Nanobody substitutions against an Actinomycetes carrier domain-containing protein

The target was a carrier domain-containing protein from Actinomycetes.

Target sequence: MDANFPAVLQPFLKYAGGQEITGESRLRDLGLDSMQSIQLLFAVEDAYHVSLPDELLTDDTFATVGSLWAAIESVRPAAQEAS

Starting nanobody (both chains numbered sequentially): EVQLVESGGGLVQPGGSLRLSCAASGRLSEFNVLAWYRQAPGKGRELVAGIIGEGLTVYADSVKGRFTISRDNAKNTLYLQMNSLRPEDTAVYYCAAARSYRGRPGIGGLGSYDYWGQGTLVTVSS

Predicted structure:
């Protein structure tokens, strides 16, 4: 998981201040407002220059910090280097 | 060009259930964001529930655990299952659709929708 990823998420996580954010951290438990999930999605897509396909826009993807990162990594150019 | 028509509203007792439908005249699968909003008398429009992409769902805190949003692309229909209804849920309910979750700026990212239905009234009263 990219070291800057927690910082990208933090503006949308109401309770993240002073907490350790790990791949196991649940986004809702960190205070992600369900209505702000779209804004969080925008922020991560802009930061990592990806667009998540519709198949990855699911509740499971947004369950934890780790599951969201796995979705981003799966569509990044390095992870998508099959030609 | 796309028209959205809500149905299923009505009068229901507190604690009751109601299922709203929103039929689309176009292909519902072409929209990345689908949502239900509501507007109570004297209040502004507020998001109730939304679906982004395949199934990323969002809910207002006031309805979480009681309402379920879903879509059926084969029937071109968006649904809102409303359980454990309360008098505070009384409102006109609107469905809305947007082509892109990257739609946009200004006051409400979730409120920037290309199409709106005309609304269906839900009254929760004893």
């Amino acid at each position: 998981m990219d070291a800057n990823f927690p910082a990208v998420l933090q503006p949308f996580l109401k309770y993240a201040g002073g907490q350790e954010i790990t791949g196991e951290s649940r986004l809702r438990d960190l205070g992600l407002d369900s209505m702000q999930s779209i804004q969080l999605l925008f922020a991560v897509e802009d930061a990592y220059h990806v667009s998540l396909p519709d198949e990855l826009l699911t509740d499971d993807t947004f369950a934890t910090v780790g599951s969201l990162w796995a979705a981003i990594e799966s569509v990044r150019p390095a992870a998508q280097e099959a030609s | 060009e796309v028209q959205l028509v809500e149905s299923g509203g009505g009068l229901v007792q507190p604690g009751g259930s109601l299922r709203l439908s929103c039929a689309a005249s176009g292909r519902l699968s072409e929209f990345n964001v689908l949502a239900w909003y509501r507007q109570a008398p004297g209040k502004g429009r507020e998001l109730v529930a939304g679906i982004i992409g395949e199934g990323l769902t969002v809910y207002a805190d006031s309805v979480k655990g009681r309402f379920t949003i879903s879509r059926d692309n084969a029937k071109n229909t968006l649904y809102l299952q409303m359980n454990s209804l309360r008098p505070e849920d009384t409102a006109v309910y609107y469905c809305a659709a947007a082509r892109s979750y990257r739609g946009r700026p200004g006051i409400g990212g979730l409120g920037s929708y290309d199409y709106w239905g005309q609304g269906t009234l839900v009254t929760v009263s004893s």

All structures were predicted, and changes in binding were judged by a model's score for the interface rather than by experiment.

Step 1. R102K left the design about level with the starting nanobody, which remained the baseline. In CDR3, R102 had formed a salt bridge with target E45 and lain against target F42. Lysine kept the positive charge but made no persistent contact, while binder I107 came to rest on target I38. Either the arginine contacts counted for little here or the new packing offset their loss.

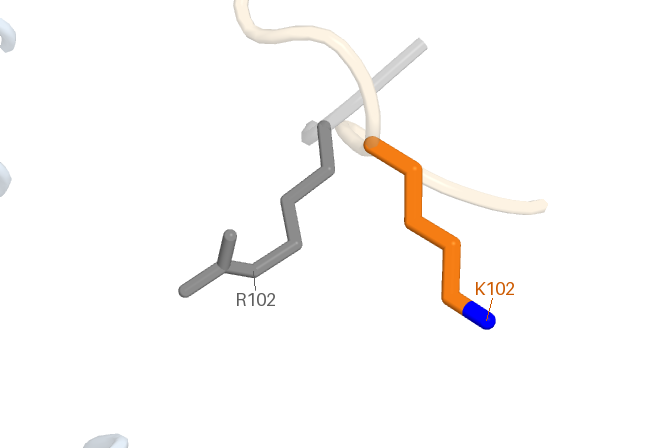
R102K, with the old binder laid onto the new pose, the old side chain in gray and the new in orange; target residues, blue in close-ups, are too distant to be drawn here. Each close-up shows one of several predicted models, with close polar atoms joined by dashes; a bond that most other predictions lack is treated as absent in the text.

Step 2. G55D+G109Y made no appreciable difference to the score and was not retained. G55 in CDR2 had formed backbone hydrogen bonds with target L57 and D59. Aspartate kept the L57 bond, still bonded to the D59 backbone and touched target T58. Position 109 in CDR3 had no stable contact before or after. Binder E54 also gained contact with target T58, and binder K64 a salt bridge with target D33, without net predicted benefit.

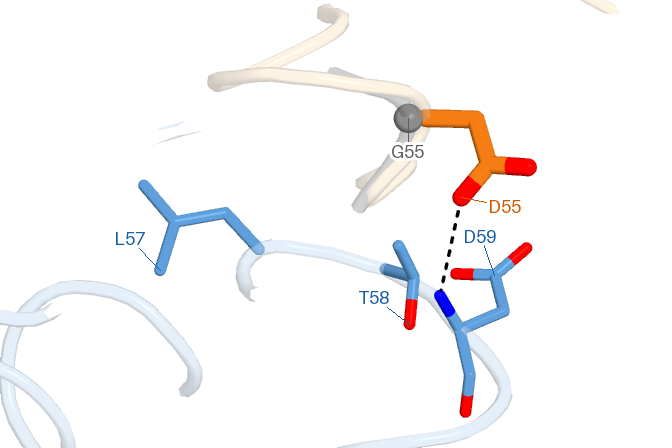
G55D beside target L57, T58 and D59.

Step 3. N32S was superior by the score and became the baseline. Serine preserved the hydrogen bond from this CDR1 position to target D54. Elsewhere, binder E54 gained packing against target T58, and binder R102 a hydrogen bond to the backbone of target L52. The shorter side chain may have let the neighboring loops settle closer to the target.

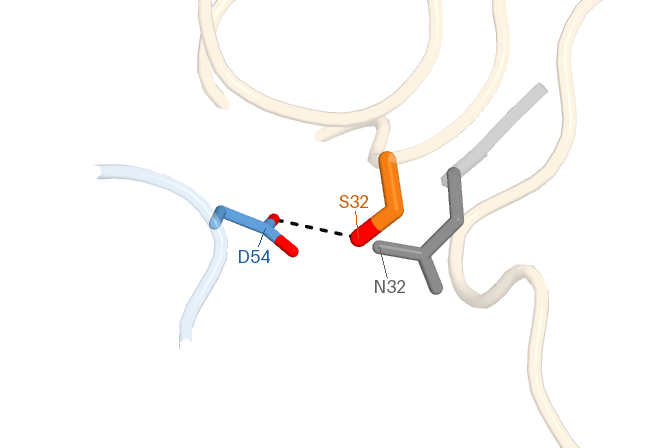
N32S beside target D54.

Step 4. I52V+Y101F+Y113M proved superior to the baseline, and all three substitutions were carried forward. Valine at CDR2 position 52 stayed against target I38. In CDR3, phenylalanine retained the ring's contacts with target L41, F42 and L57 but, lacking a hydroxyl, gave up the hydrogen bond to target E45. Position 113 had no lasting contact in either form, and binder R102 lost its contacts with target S51. The tyrosine hydrogen bond thus appeared dispensable, but the contacts did not explain the gain, and no single substitution could be credited.

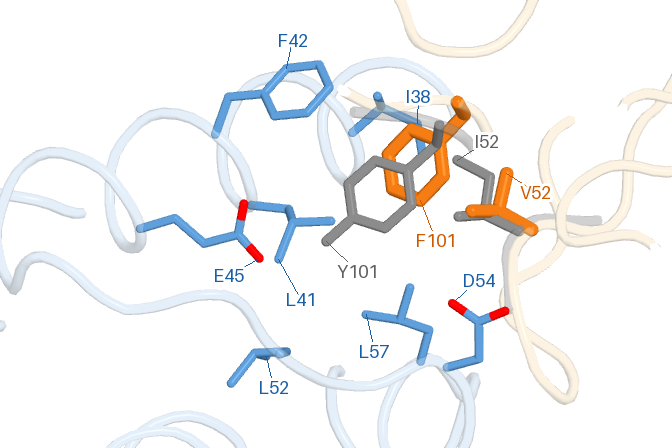
Y101F and I52V with target residues including I38, L41, F42, E45 and L57.

Step 5. G53I was far inferior by the score. The CDR2 glycine had only grazed target D54 and L57, yet with isoleucine the model could not place the nanobody reliably. Because adjacent binder residues paired with the target backbone, there was probably little room for a side chain here.

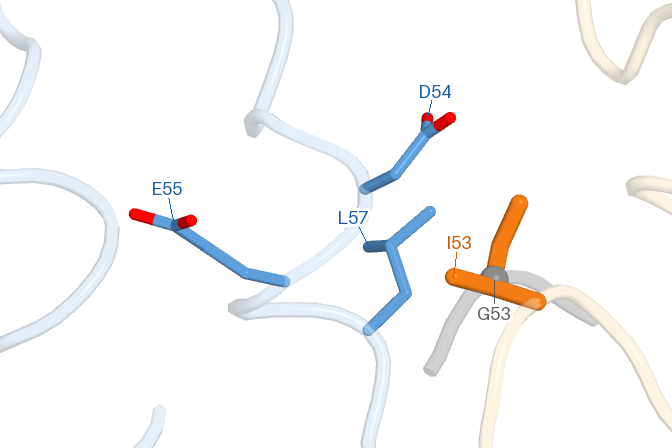
G53I with target D54, E55 and L57.

Step 6. G53Y also gave a markedly inferior design. Tyrosine made more contact than glycine had, packing against target D54 and L57 and hydrogen bonding to the former. However, binder S32 lost its bond to target D54, and binder E54 lost its backbone bonds to both residues. The ring apparently made its own contacts by wedging the backbones apart.

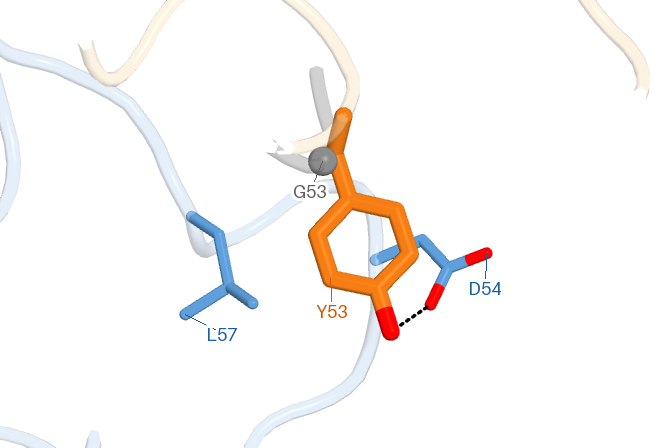
G53Y with target D54 and L57.

Step 7. With G53H+G109V, the score was far inferior to the baseline's. G53 had lightly touched target D54 and L57, and G109 target I38 and F42; the variant had no dependable binding geometry. Crowding at position 53 would agree with steps 5 and 6, although a contribution from valine could not be excluded.

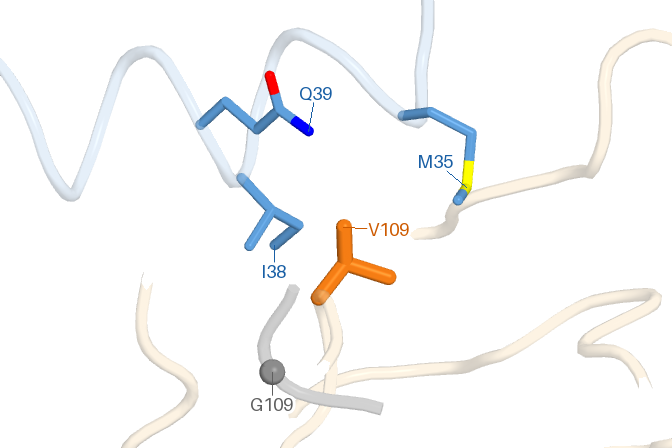
G109V with target M35, I38 and Q39.

Step 8. G55L was inferior by the score. Leucine preserved the backbone bonds to target L57 and D59, and binder R102 gained contact with target F42, so the contacts did not account for the decline. One possibility was that this loop needed a backbone shape that suited glycine, and the aspartate of step 2, better than leucine.

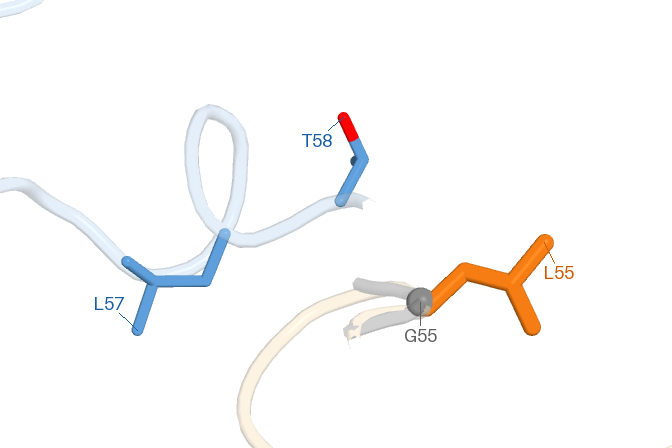
G55L beside target L57 and T58.

Step 9. E54D+L56Y, both in CDR2, produced a greatly inferior variant. The binder's new aspartate kept the backbone bonds to target D54 and L57 but no longer reached target T58. L56 had packed against target L57, T58 and F62. Tyrosine lost the L57 packing, extended to target S37, I38 and D59, and hydrogen bonded to S37. Meanwhile, binder V52 left target I38, and binder G55 lost its bond to target D59. The larger ring may have displaced the loop, though the two effects were not separated.

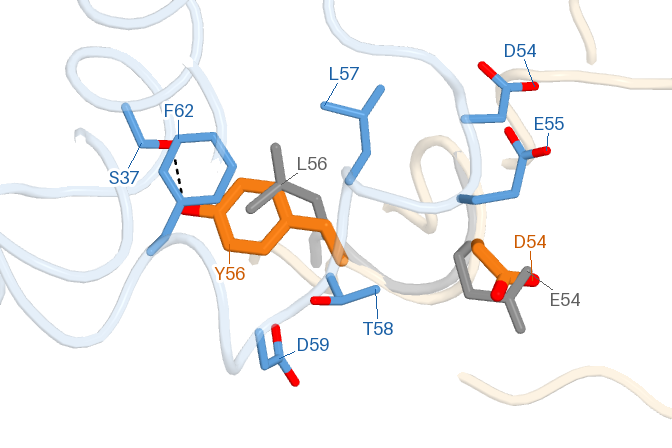
Binder L56Y and E54D with target S37, D54, E55, L57, T58, D59 and F62.

Step 10. By the score, S32N+E54Y was inferior. Asparagine still hydrogen bonded to target D54. Tyrosine maintained the backbone pairing, its packing shifted from target E55 and T58 to target D54 and E55, and binder F101 gained contact with target I38. Reversing step 3 plausibly explained some of the decline, leaving the effect of tyrosine uncertain.

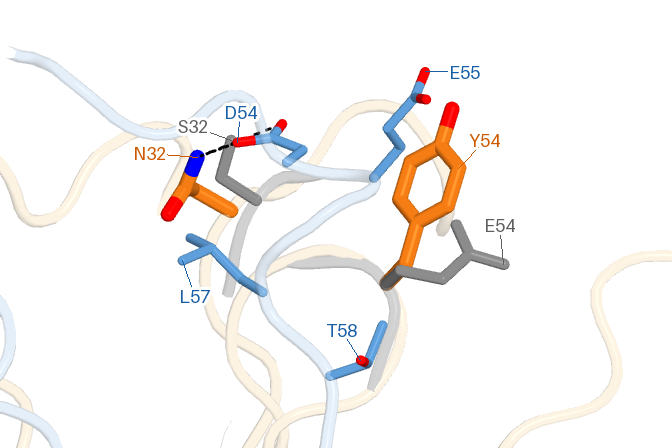
E54Y and S32N with target D54, E55, L57 and T58.

Step 11. G53R+E54T+L56H was far inferior to the baseline. Binder E54 and L56 had both bonded to the target backbone, but no trustworthy arrangement emerged for the variant. A long side chain at position 53 and a polar ring in place of leucine were both plausible causes.

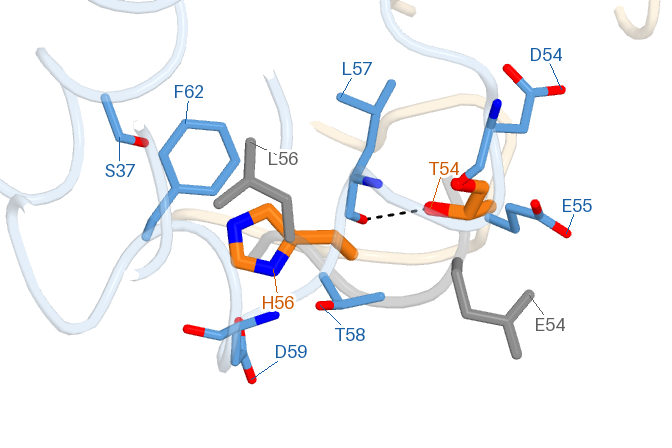
L56H and E54T with target residues including D54, E55, L57 and F62.

Step 12. S32G+L56F+F101I scored as inferior. Glycine removed the CDR1 hydrogen bond to target D54. F56 added contacts with target S37 and I38, whereas I101 kept target F42 but exchanged L41 and L57 for I38. Binder V58 lost contact with target M35, and binder R102 gained a bond to target S51. Losing the serine hydroxyl or the broad ring at position 101 could have mattered, as could the added bulk at position 56.

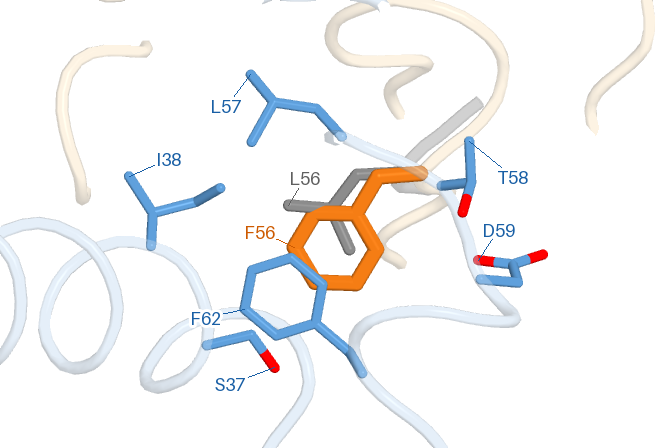
L56F with target S37, I38, L57, T58, D59 and F62.

Step 13. G55I+L56K resulted in a much inferior score. The original pair had supplied backbone bonds to target L57 and D59 and packing against target L57, T58 and F62; the variant could not be positioned with confidence. A beta-branched residue may have strained the loop, and lysine would have brought a charge onto a largely nonpolar surface.

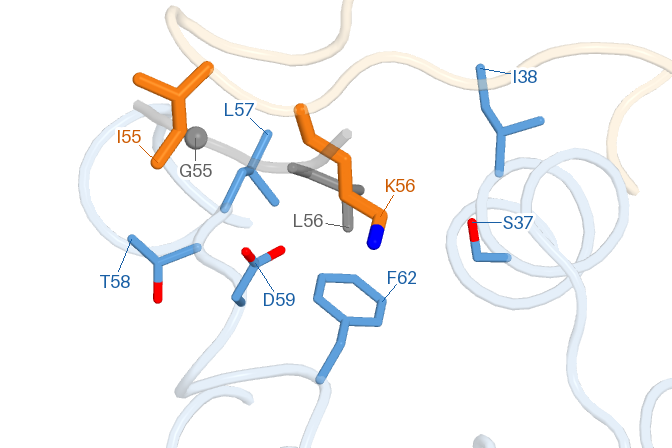
L56K and G55I with target residues including L57, T58, D59 and F62.

Step 14. I107V+G108F was superior by the score, and the pair entered the baseline. Neither CDR3 position had held a consistent contact. Afterward, V107 packed against target I38 and F42, while F108 just brushed target M35 and I38. Fuller coverage of this hydrophobic helix face was a likely reason for the gain. Phenylalanine might have acted by reshaping the loop, so valine alone could not be credited.

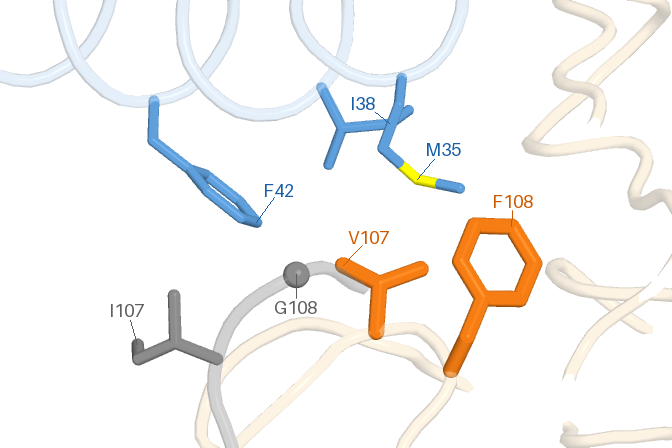
I107V and G108F with target M35, I38 and F42, the old binder laid onto the new pose.

Step 15. G53H+T57N+V107I was far inferior to the new baseline. Binder T57 in CDR2 had engaged target D59 through backbone and side-chain hydrogen bonds, and V107 had covered target I38 and F42. No reliable complex was predicted for the variant. The result matched every other replacement of G53, but did not isolate any of the three substitutions.

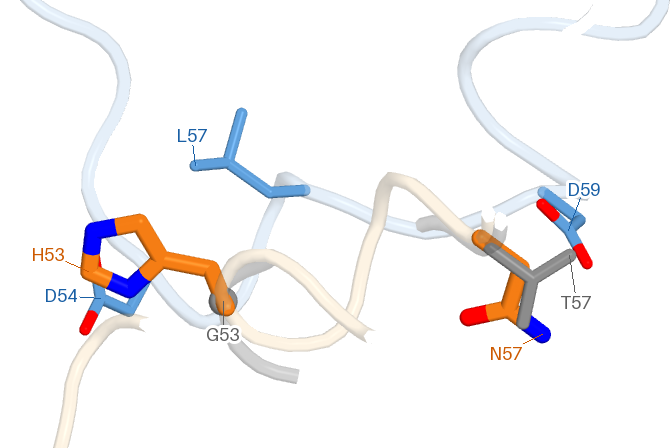
G53H and T57N with target D54, L57 and D59, the variant laid onto the earlier design's pose.

Step 16. L56F on its own was inferior by the score. Leucine by now contacted target S37, I38, L57, T58 and F62. Phenylalanine reached the same residues and kept the backbone bond to L57, but binder V52 lost contact with target I38, as in step 9. This suggested that leucine already filled the site and that a rigid ring disturbed the surrounding fit.

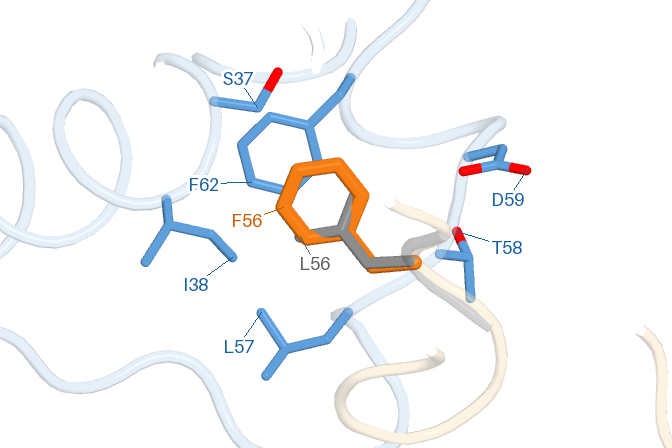
L56F among target S37, I38, L57, T58, D59 and F62.

Step 17. G55I+L56R yielded a strongly inferior design. The backbone pairing and leucine packing around target L57 gave way to an uncertain placement of the nanobody. As in step 13, loop strain and burial of a charge were possible causes; since both variants contained G55I, these could not be distinguished.

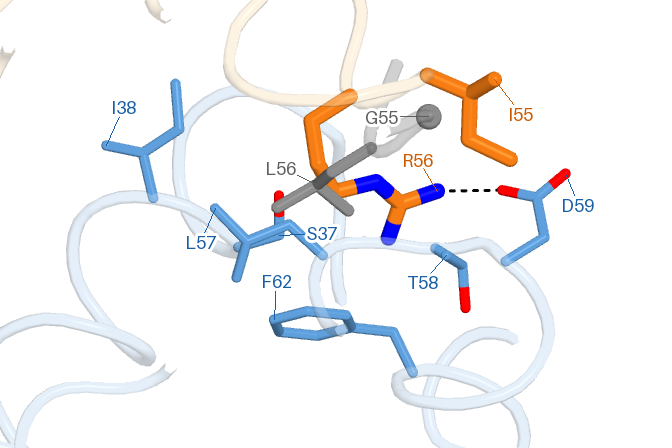
L56R and G55I with target residues including I38, L57, D59 and F62.

Step 18. For S32H+G55H+T57Y, the score was inferior by a wide margin. Three small residues that had hydrogen bonded to target D54, L57 and D59 were replaced by rings, and the model found no convincing way to join the chains. The added bulk probably obstructed the close approach those bonds required.

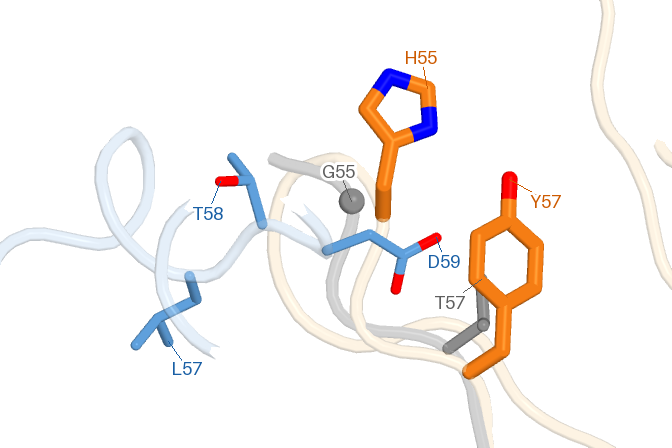
G55H and T57Y with target L57, T58 and D59.

The best design was that of step 14, carrying N32S+I52V+Y101F+I107V+G108F+Y113M. It was far superior to the starting nanobody by the score, and its interface was predicted with moderate confidence.

Final sequence: EVQLVESGGGLVQPGGSLRLSCAASGRLSEFSVLAWYRQAPGKGRELVAGIVGEGLTVYADSVKGRFTISRDNAKNTLYLQMNSLRPEDTAVYYCAAARSFRGRPGVFGLGSMDYWGQGTLVTVSS

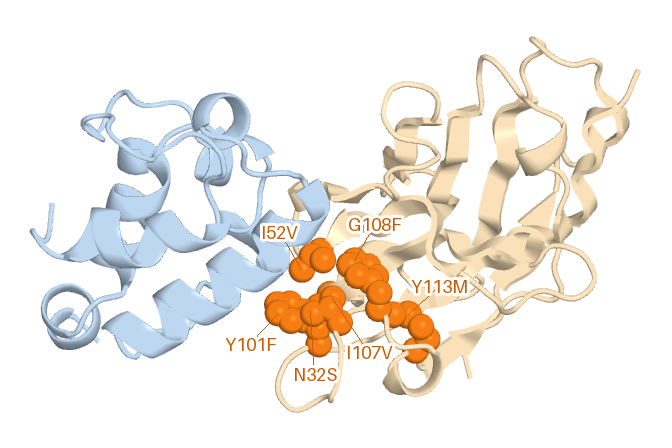
The final complex, with the target in pale blue, the binder in pale orange and side chains that differ from the start as orange spheres.

Overall, the predictions favored a CDR2 whose backbone, at positions 54 to 57, hydrogen bonded along target D54, L57 and D59. This arrangement fared best with glycine at 53, glycine or possibly aspartate at 55, and leucine at 56 against target I38, L57 and F62. Small polar side chains flanked it, with binder S32 bonding to target D54 and binder T57 to target D59.

On the hydrophobic helix face formed by target M35, I38, L41 and F42, the favored design presented nonpolar residues: L47, V52, V58, an aromatic ring at 101, and V107 together with F108. Binder R102 added a salt bridge to target E45, although losing it in the starting design had little predicted cost. The predictions disfavored bulky residues at 53, large hydrophobic residues at 55, and designs with aromatic or positively charged residues at 56. Extra side-chain contacts did not improve predicted binding where the backbone pairing was broken to make room for them.